Designing an antibody against a bacterial DUF4242 domain-containing protein

How does an antibody grip a surface where greasy side chains lie right beside charged ones? Burying the former is usually favorable, but burying a charge strips away its water, a cost that calls for a polar partner. The largely helical site on this bacterial DUF4242 domain-containing protein poses that problem. All structures and binding effects described here are computed, and none is measured.

Target sequence: MPTFIIERDVPGADKLSQDDLCALSAKSNAVVADLGVPYTWITSYVAGDKLYCVHEAPSADVIREHAERGGFPANRITEVAAVIGPSTASQGRGK

Starting antibody Fv: VH: EVQLVESGGGLVQPGGSLRLSCAASGFSFSVSEIHWVRQAPGKGLEWVAYIWVVFGRISYADSVKGRFTISADTSKNTAYLQMNSLRAEDTAVYYCARENLGGDDSSPLSFDYWGQGTLVTVSS VL: DIQMTQSPSSLSASVGDRVTITCRASQSKYISFAWYQQKPGKAPKLLIYSATSLQSGVPSRFSGSRSGTDFTLTISSLQPEDFATYYCQQKPSVRYITFGQGTKVEIK

Numbering runs sequentially along each chain, not by an antibody scheme. Binder residues carry VH or VL; the others are the target's.

In the starting model, VH Trp52 and VH Phe55 cover a hydrophobic patch around target Leu24 and Phe72. VH Glu33 and VH Glu99 form salt bridges with target Lys27, while VL lies near target Arg69. Each variant is made from, and compared with, the best design so far, called the reference.

With VH Leu101Trp, in CDR-H3, the binder is predicted to bind the target much as before. Leucine rests against target Ala23 and Lys27 and shares a backbone hydrogen bond with the latter. Tryptophan keeps the packing and reaches target Leu24, but loses that bond, so gain and loss may cancel. The reference is unchanged.

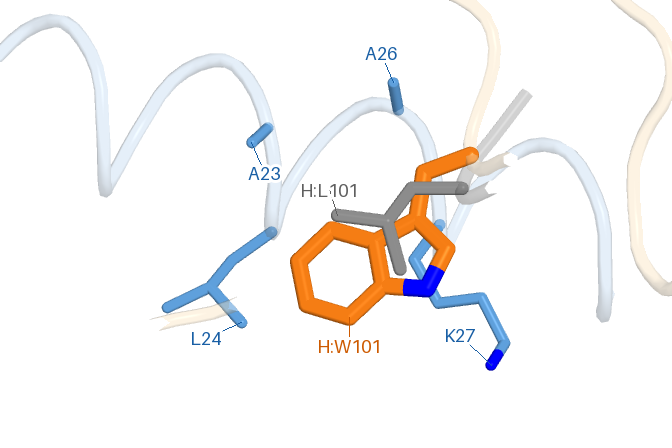
VH Leu101Trp beside target Ala23, Leu24 and Lys27, with the old side chain gray, the new one orange and target residues blue. Throughout, dashed lines are the polar contacts of just the one model drawn; the text follows the consensus of the predictions, so the two can differ.

Following VH Glu33Leu and VH Phe55Pro, the modelled complex is far less stable. The first swap removes a CDR-H1 salt bridge to target Lys27. The second removes the CDR-H2 ring that lies against target Val10, Leu24, Phe72 and Pro73. Either loss could be costly, but the variant cannot be placed reliably on the target, so its contacts are unknown. Both swaps are dropped.

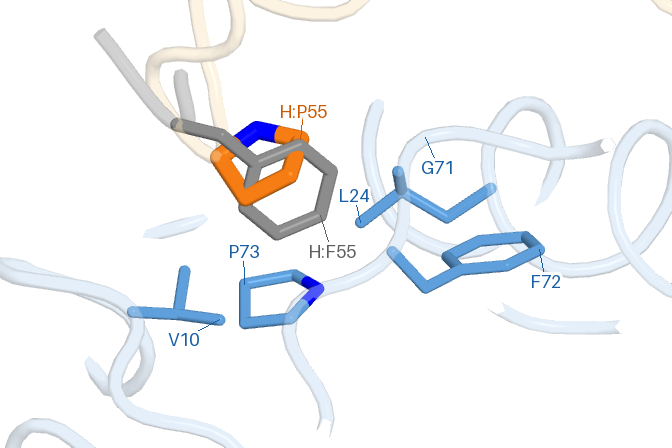
VH Phe55Pro with target Val10, Leu24, Phe72 and Pro73.

The pairing of VH Glu33Lys and VH Phe55Trp is computed to be strongly unfavorable for binding. Again, no trustworthy structure emerges. Lysine would bring a positive charge toward target Lys27, and tryptophan may be too bulky for the patch that phenylalanine fills. Their effects cannot be separated, and neither is kept.

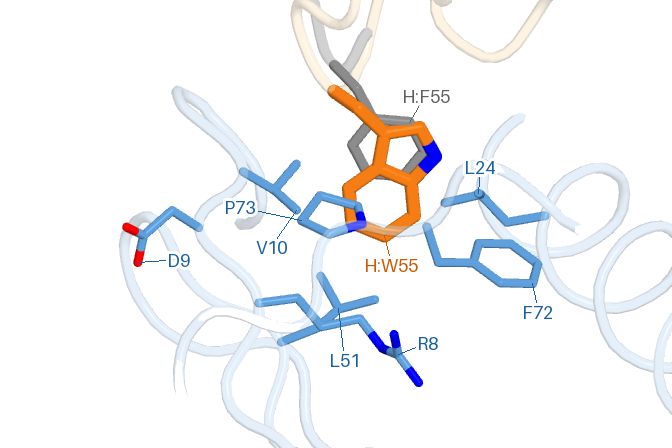
VH Phe55Trp among target Val10, Leu24, Leu51, Phe72 and Pro73.

With VH Pro108Leu, the binder is expected to hold the target about as well as before. Both side chains touch target Ala30 from CDR-H3, which suggests that this contact does not need proline's ring. VH Arg57 gains a hydrogen bond to the backbone of target Phe72, without evident benefit. The reference retains proline.

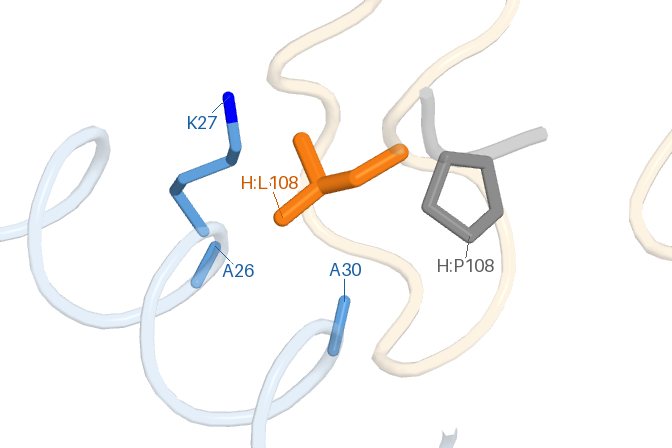
VH Pro108Leu near target Ala26, Lys27 and Ala30.

Following VH Ser28Thr and VH Gly103Pro, the complex is predicted to be less stable. The CDR-H1 serine hydrogen-bonds to target Asp20, while the CDR-H3 glycine only grazes target Ala26. Threonine retains a hydroxyl but adds a branch, and proline restricts a flexible backbone. The variant's placement is too uncertain to show which matters, and it is set aside.

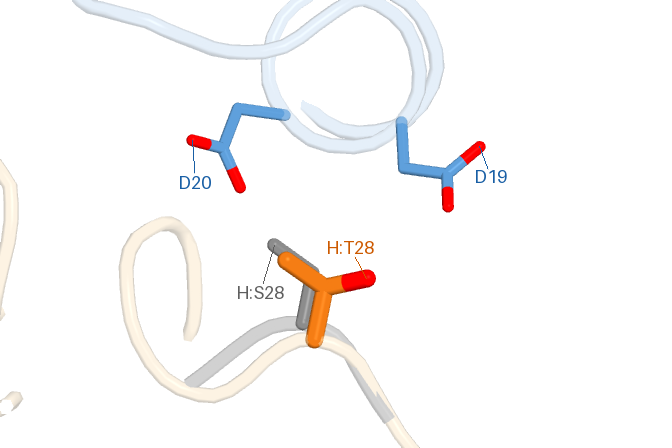
VH Ser28Thr near target Asp19 and Asp20, with the variant laid onto the earlier design's pose.

Together, VH Phe55Gly and VL Val94Leu are highly unfavorable for predicted binding. Glycine gives up the ring over the hydrophobic patch, and leucine enlarges a CDR-L3 side chain that meets target Gly71. No dependable bound structure results, and the reference stands. Every variant replacing VH Phe55 fares much worse, hinting that the ring matters, although each carries a second swap.

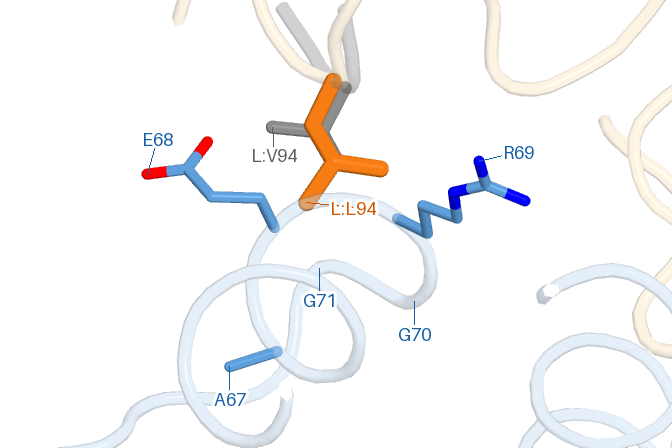
VL Val94Leu alongside target Glu68, Arg69, Gly70 and Gly71.

With VH Ser30Arg, the binder is predicted to bind the target more avidly. Serine offers target Asp20 a hydrogen bond from CDR-H1. Arginine makes a salt bridge instead and also leans on target Leu16. A long side chain with a positive tip plausibly suits an acid that has a greasy neighbor. This variant becomes the reference.

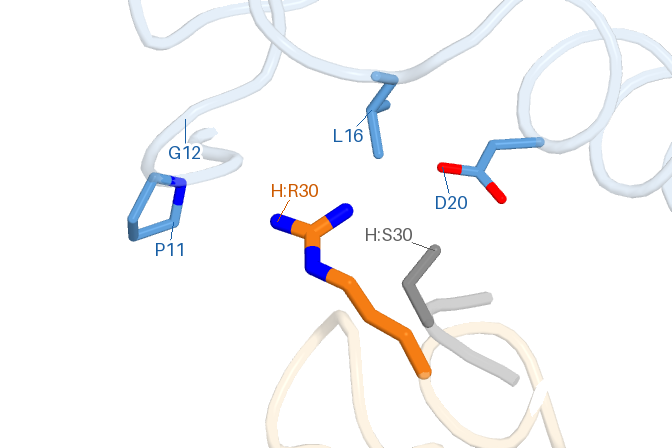
VH Ser30Arg with target Leu16 and Asp20.

Following VH Leu101Tyr, the modelled complex is more stable. Tyrosine keeps leucine's packing against target Ala23 and Lys27 and adds Ala26, although the backbone hydrogen bond is absent here. Tryptophan reaches target Leu24 instead and brings no gain, so where the ring lies seems to matter more than its size. Tyrosine joins VH Arg30 in the reference.

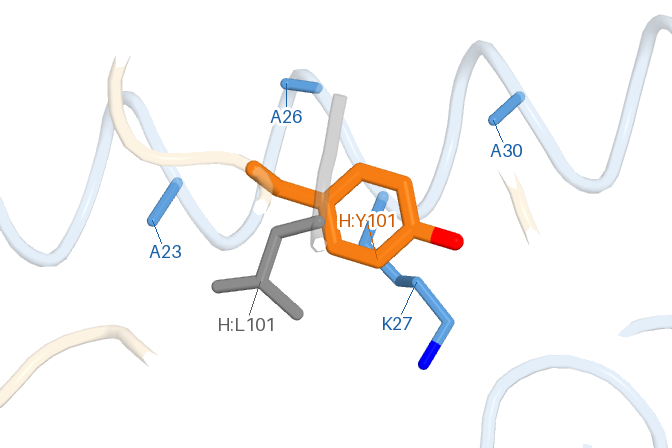
VH Leu101Tyr beside target Ala23, Ala26 and Lys27.

The combination of VL Tyr30Glu and VL Ser32Lys, both in CDR-L1, is computed to be unfavorable for binding. Glutamate keeps tyrosine's contact with target Arg69 and adds a salt bridge, but sits near the like-charged target Glu65. Lysine trades a backbone hydrogen bond to target Asp34 for packing and a salt bridge. Elsewhere, VH Trp52 gains target Gly70, while VH Pro108 and VL Val94 lose target Ala30 and Gly71, respectively. Repulsion and lost packing may outweigh the new bridges. Neither swap is kept.

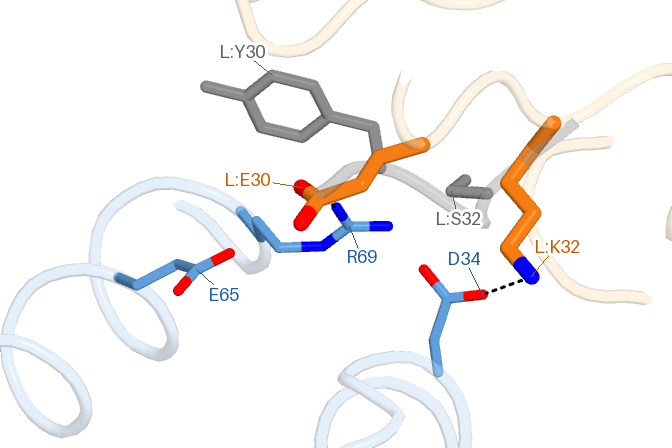
VL Tyr30Glu and VL Ser32Lys with target Asp34, Glu65 and Arg69.

With VH Tyr101Ile, the binder is expected to bind less avidly. Isoleucine returns to leucine's pattern, touching target Ala23 and Lys27 and restoring the backbone hydrogen bond, while VH Arg57 settles against target Gly71. Packing on target Ala26 disappears, supporting the idea that this contact underlies tyrosine's advantage. Tyrosine stays.

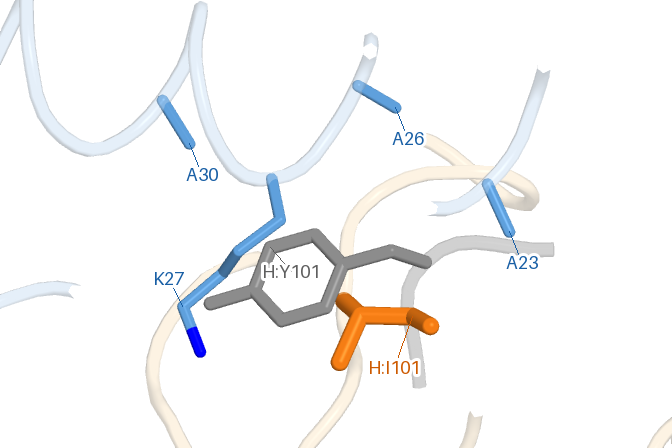
VH Tyr101Ile beside target Ala23, Ala26 and Lys27.

Following VL Val94Pro, the predicted complex is less stable. Proline keeps valine's contact with target Gly71 and adds Glu68, and VH Trp52 picks up target Gly70. These contacts do not explain the decline. Proline may strain CDR-L3, and it lacks the backbone NH needed to donate a hydrogen bond. The reference keeps valine.

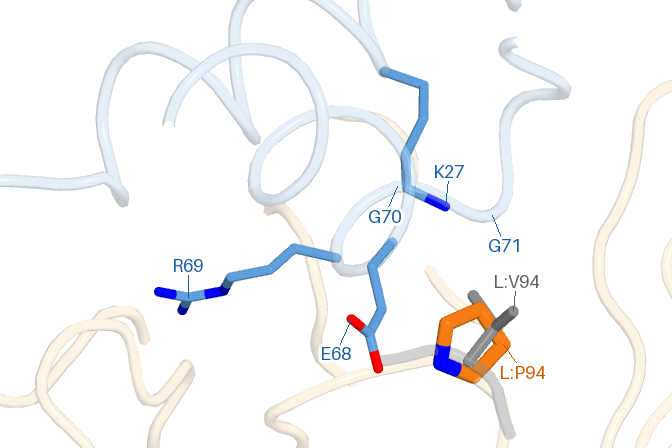
VL Val94Pro near target Glu68, Gly70 and Gly71.

VH Arg30Glu with VL Ile31Tyr is predicted to be strongly unfavorable for binding. Glutamate turns the salt bridge with target Asp20 into a meeting of negative charges. In CDR-L1, tyrosine lies against target Glu68 and Arg69, whereas isoleucine touches target Asp34. VH Trp52 also loses target Leu24 and gains Gly70. Repulsion is a likely contributor, but the larger ring may share the blame. Both swaps are discarded.

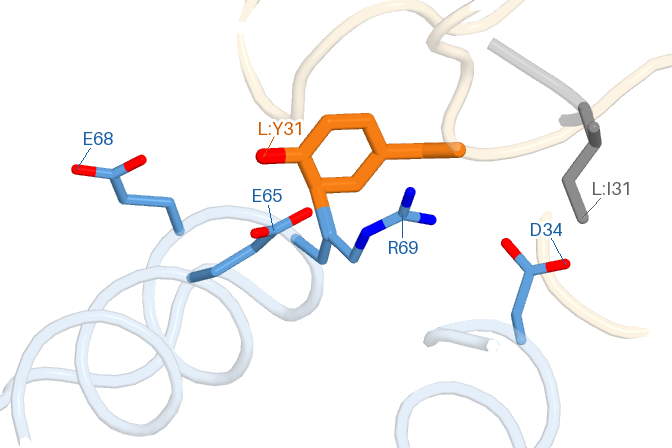
VL Ile31Tyr with target Asp34, Glu68 and Arg69, the old binder laid onto the new pose.

With VL Tyr30Arg and VL Ser93Glu, the modelled binder holds the target less avidly. Arginine gives up tyrosine's packing on target Arg69, rests on target Leu35, hydrogen-bonds to its backbone and bridges to target Glu65. Yet it also lies close to the positive Arg69. In CDR-L3, a serine that only skims target Glu68 and Arg69 becomes an acid near Glu65. Apparently, a charge here struggles to reach its partner without meeting its own kind. The reference is unchanged.

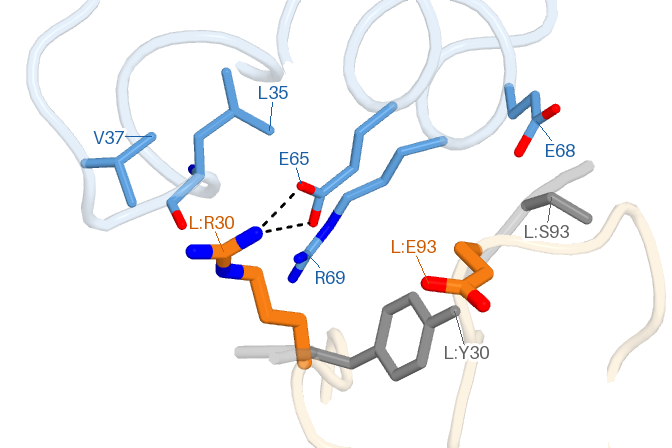
VL Tyr30Arg and VL Ser93Glu among target Leu35, Glu65, Glu68 and Arg69.

VH Trp52Phe with VL Gln55Tyr is computed to be favorable for binding. In the reference, tryptophan covers target Leu24, Lys27 and Phe72. Phenylalanine touches target Leu24 and Gly71, and VH Arg57 also closes on Gly71. VL position 55, in CDR-L2, has no consistent target contact before or after. The smaller ring may let CDR-H2 sit more comfortably, though an indirect effect from VL remains possible. Both swaps are carried forward.

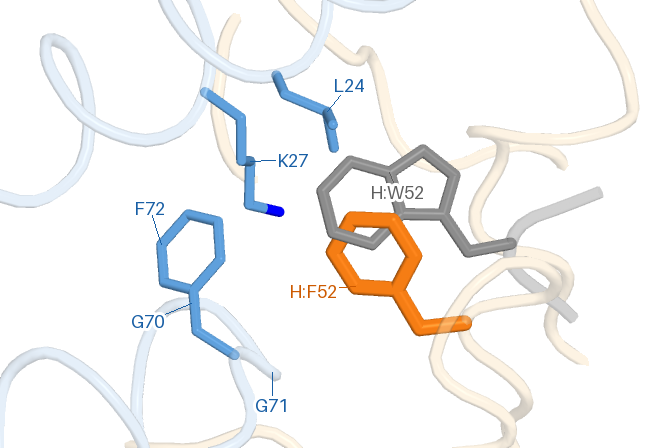
VH Trp52Phe with target Leu24, Lys27, Gly71 and Phe72.

Following VL Ile31Asn and VL Pro92Leu, the complex is predicted to be more stable. Both old residues make only glancing contact in the reference. Now the asparagine's backbone hydrogen-bonds to target Asp34, and the leucine's, in CDR-L3, to target Arg69. VL Lys29 gains a salt bridge with target Glu65, while VH Glu33 and VH Phe52 add packing on target Lys27 and Gly70, respectively. Against this, VH Leu109 leaves target Lys27, and VL Tyr30 loses a backbone hydrogen bond to target Arg69. Such scattered changes suggest that the loops resettle, and neither swap can be credited alone. Both are kept.

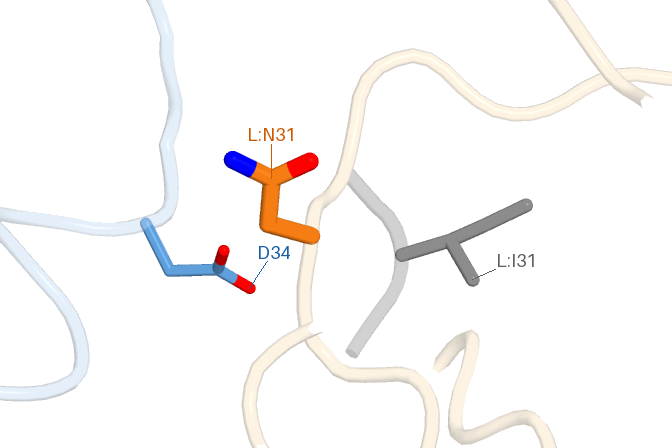
VL Ile31Asn beside target Asp34, the old binder laid onto the new pose.

This last variant is the best overall, with far better predicted binding than the start and a confidently modelled interface. It carries VH Ser30Arg, VH Trp52Phe, VH Leu101Tyr, VL Ile31Asn, VL Gln55Tyr and VL Pro92Leu.

Final sequence: VH: EVQLVESGGGLVQPGGSLRLSCAASGFSFRVSEIHWVRQAPGKGLEWVAYIFVVFGRISYADSVKGRFTISADTSKNTAYLQMNSLRAEDTAVYYCARENYGGDDSSPLSFDYWGQGTLVTVSS VL: DIQMTQSPSSLSASVGDRVTITCRASQSKYNSFAWYQQKPGKAPKLLIYSATSLYSGVPSRFSGSRSGTDFTLTISSLQPEDFATYYCQQKLSVRYITFGQGTKVEIK

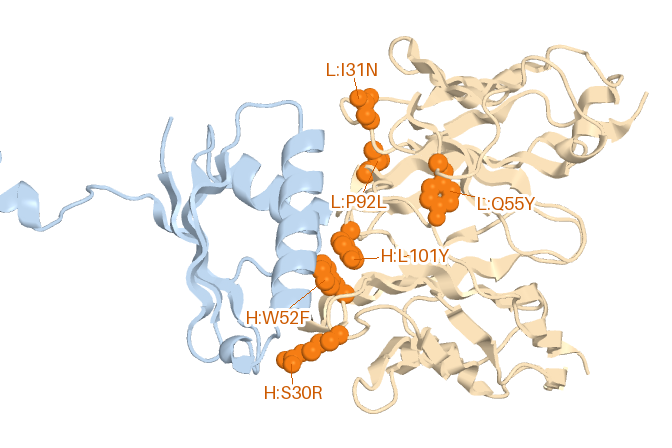
The whole final complex, with the target pale blue, the binder pale orange and side chains that differ from the start as orange spheres.

The predictions favor well-fitted rings at the center: VH Phe55 on the patch around target Leu24 and Phe72, VH Phe52 beside it, and VH Tyr101 along target Ala23, Ala26 and Lys27. Of these, only the tyrosine is tested alone. They also favor keeping acids at VH 33 and 99 for target Lys27, and a long, positive side chain at VH 30 near target Leu16 and Asp20, although the final model retains that arginine's packing without its salt bridge.

Around target Asp34, Glu65 and Arg69, the favored design relies largely on neutral residues and hydrogen bonds, many through the backbone, from VL Tyr30, VL Asn31, VL Ser32 and VL Leu92, with VL Lys29 supplying a salt bridge. The predictions discourage proline at VL 94 and, on the weaker evidence of paired swaps, an acid at VH 30, replacing VH Glu33 or VH Phe55, and adding charges where target Glu65 and Arg69 lie side by side.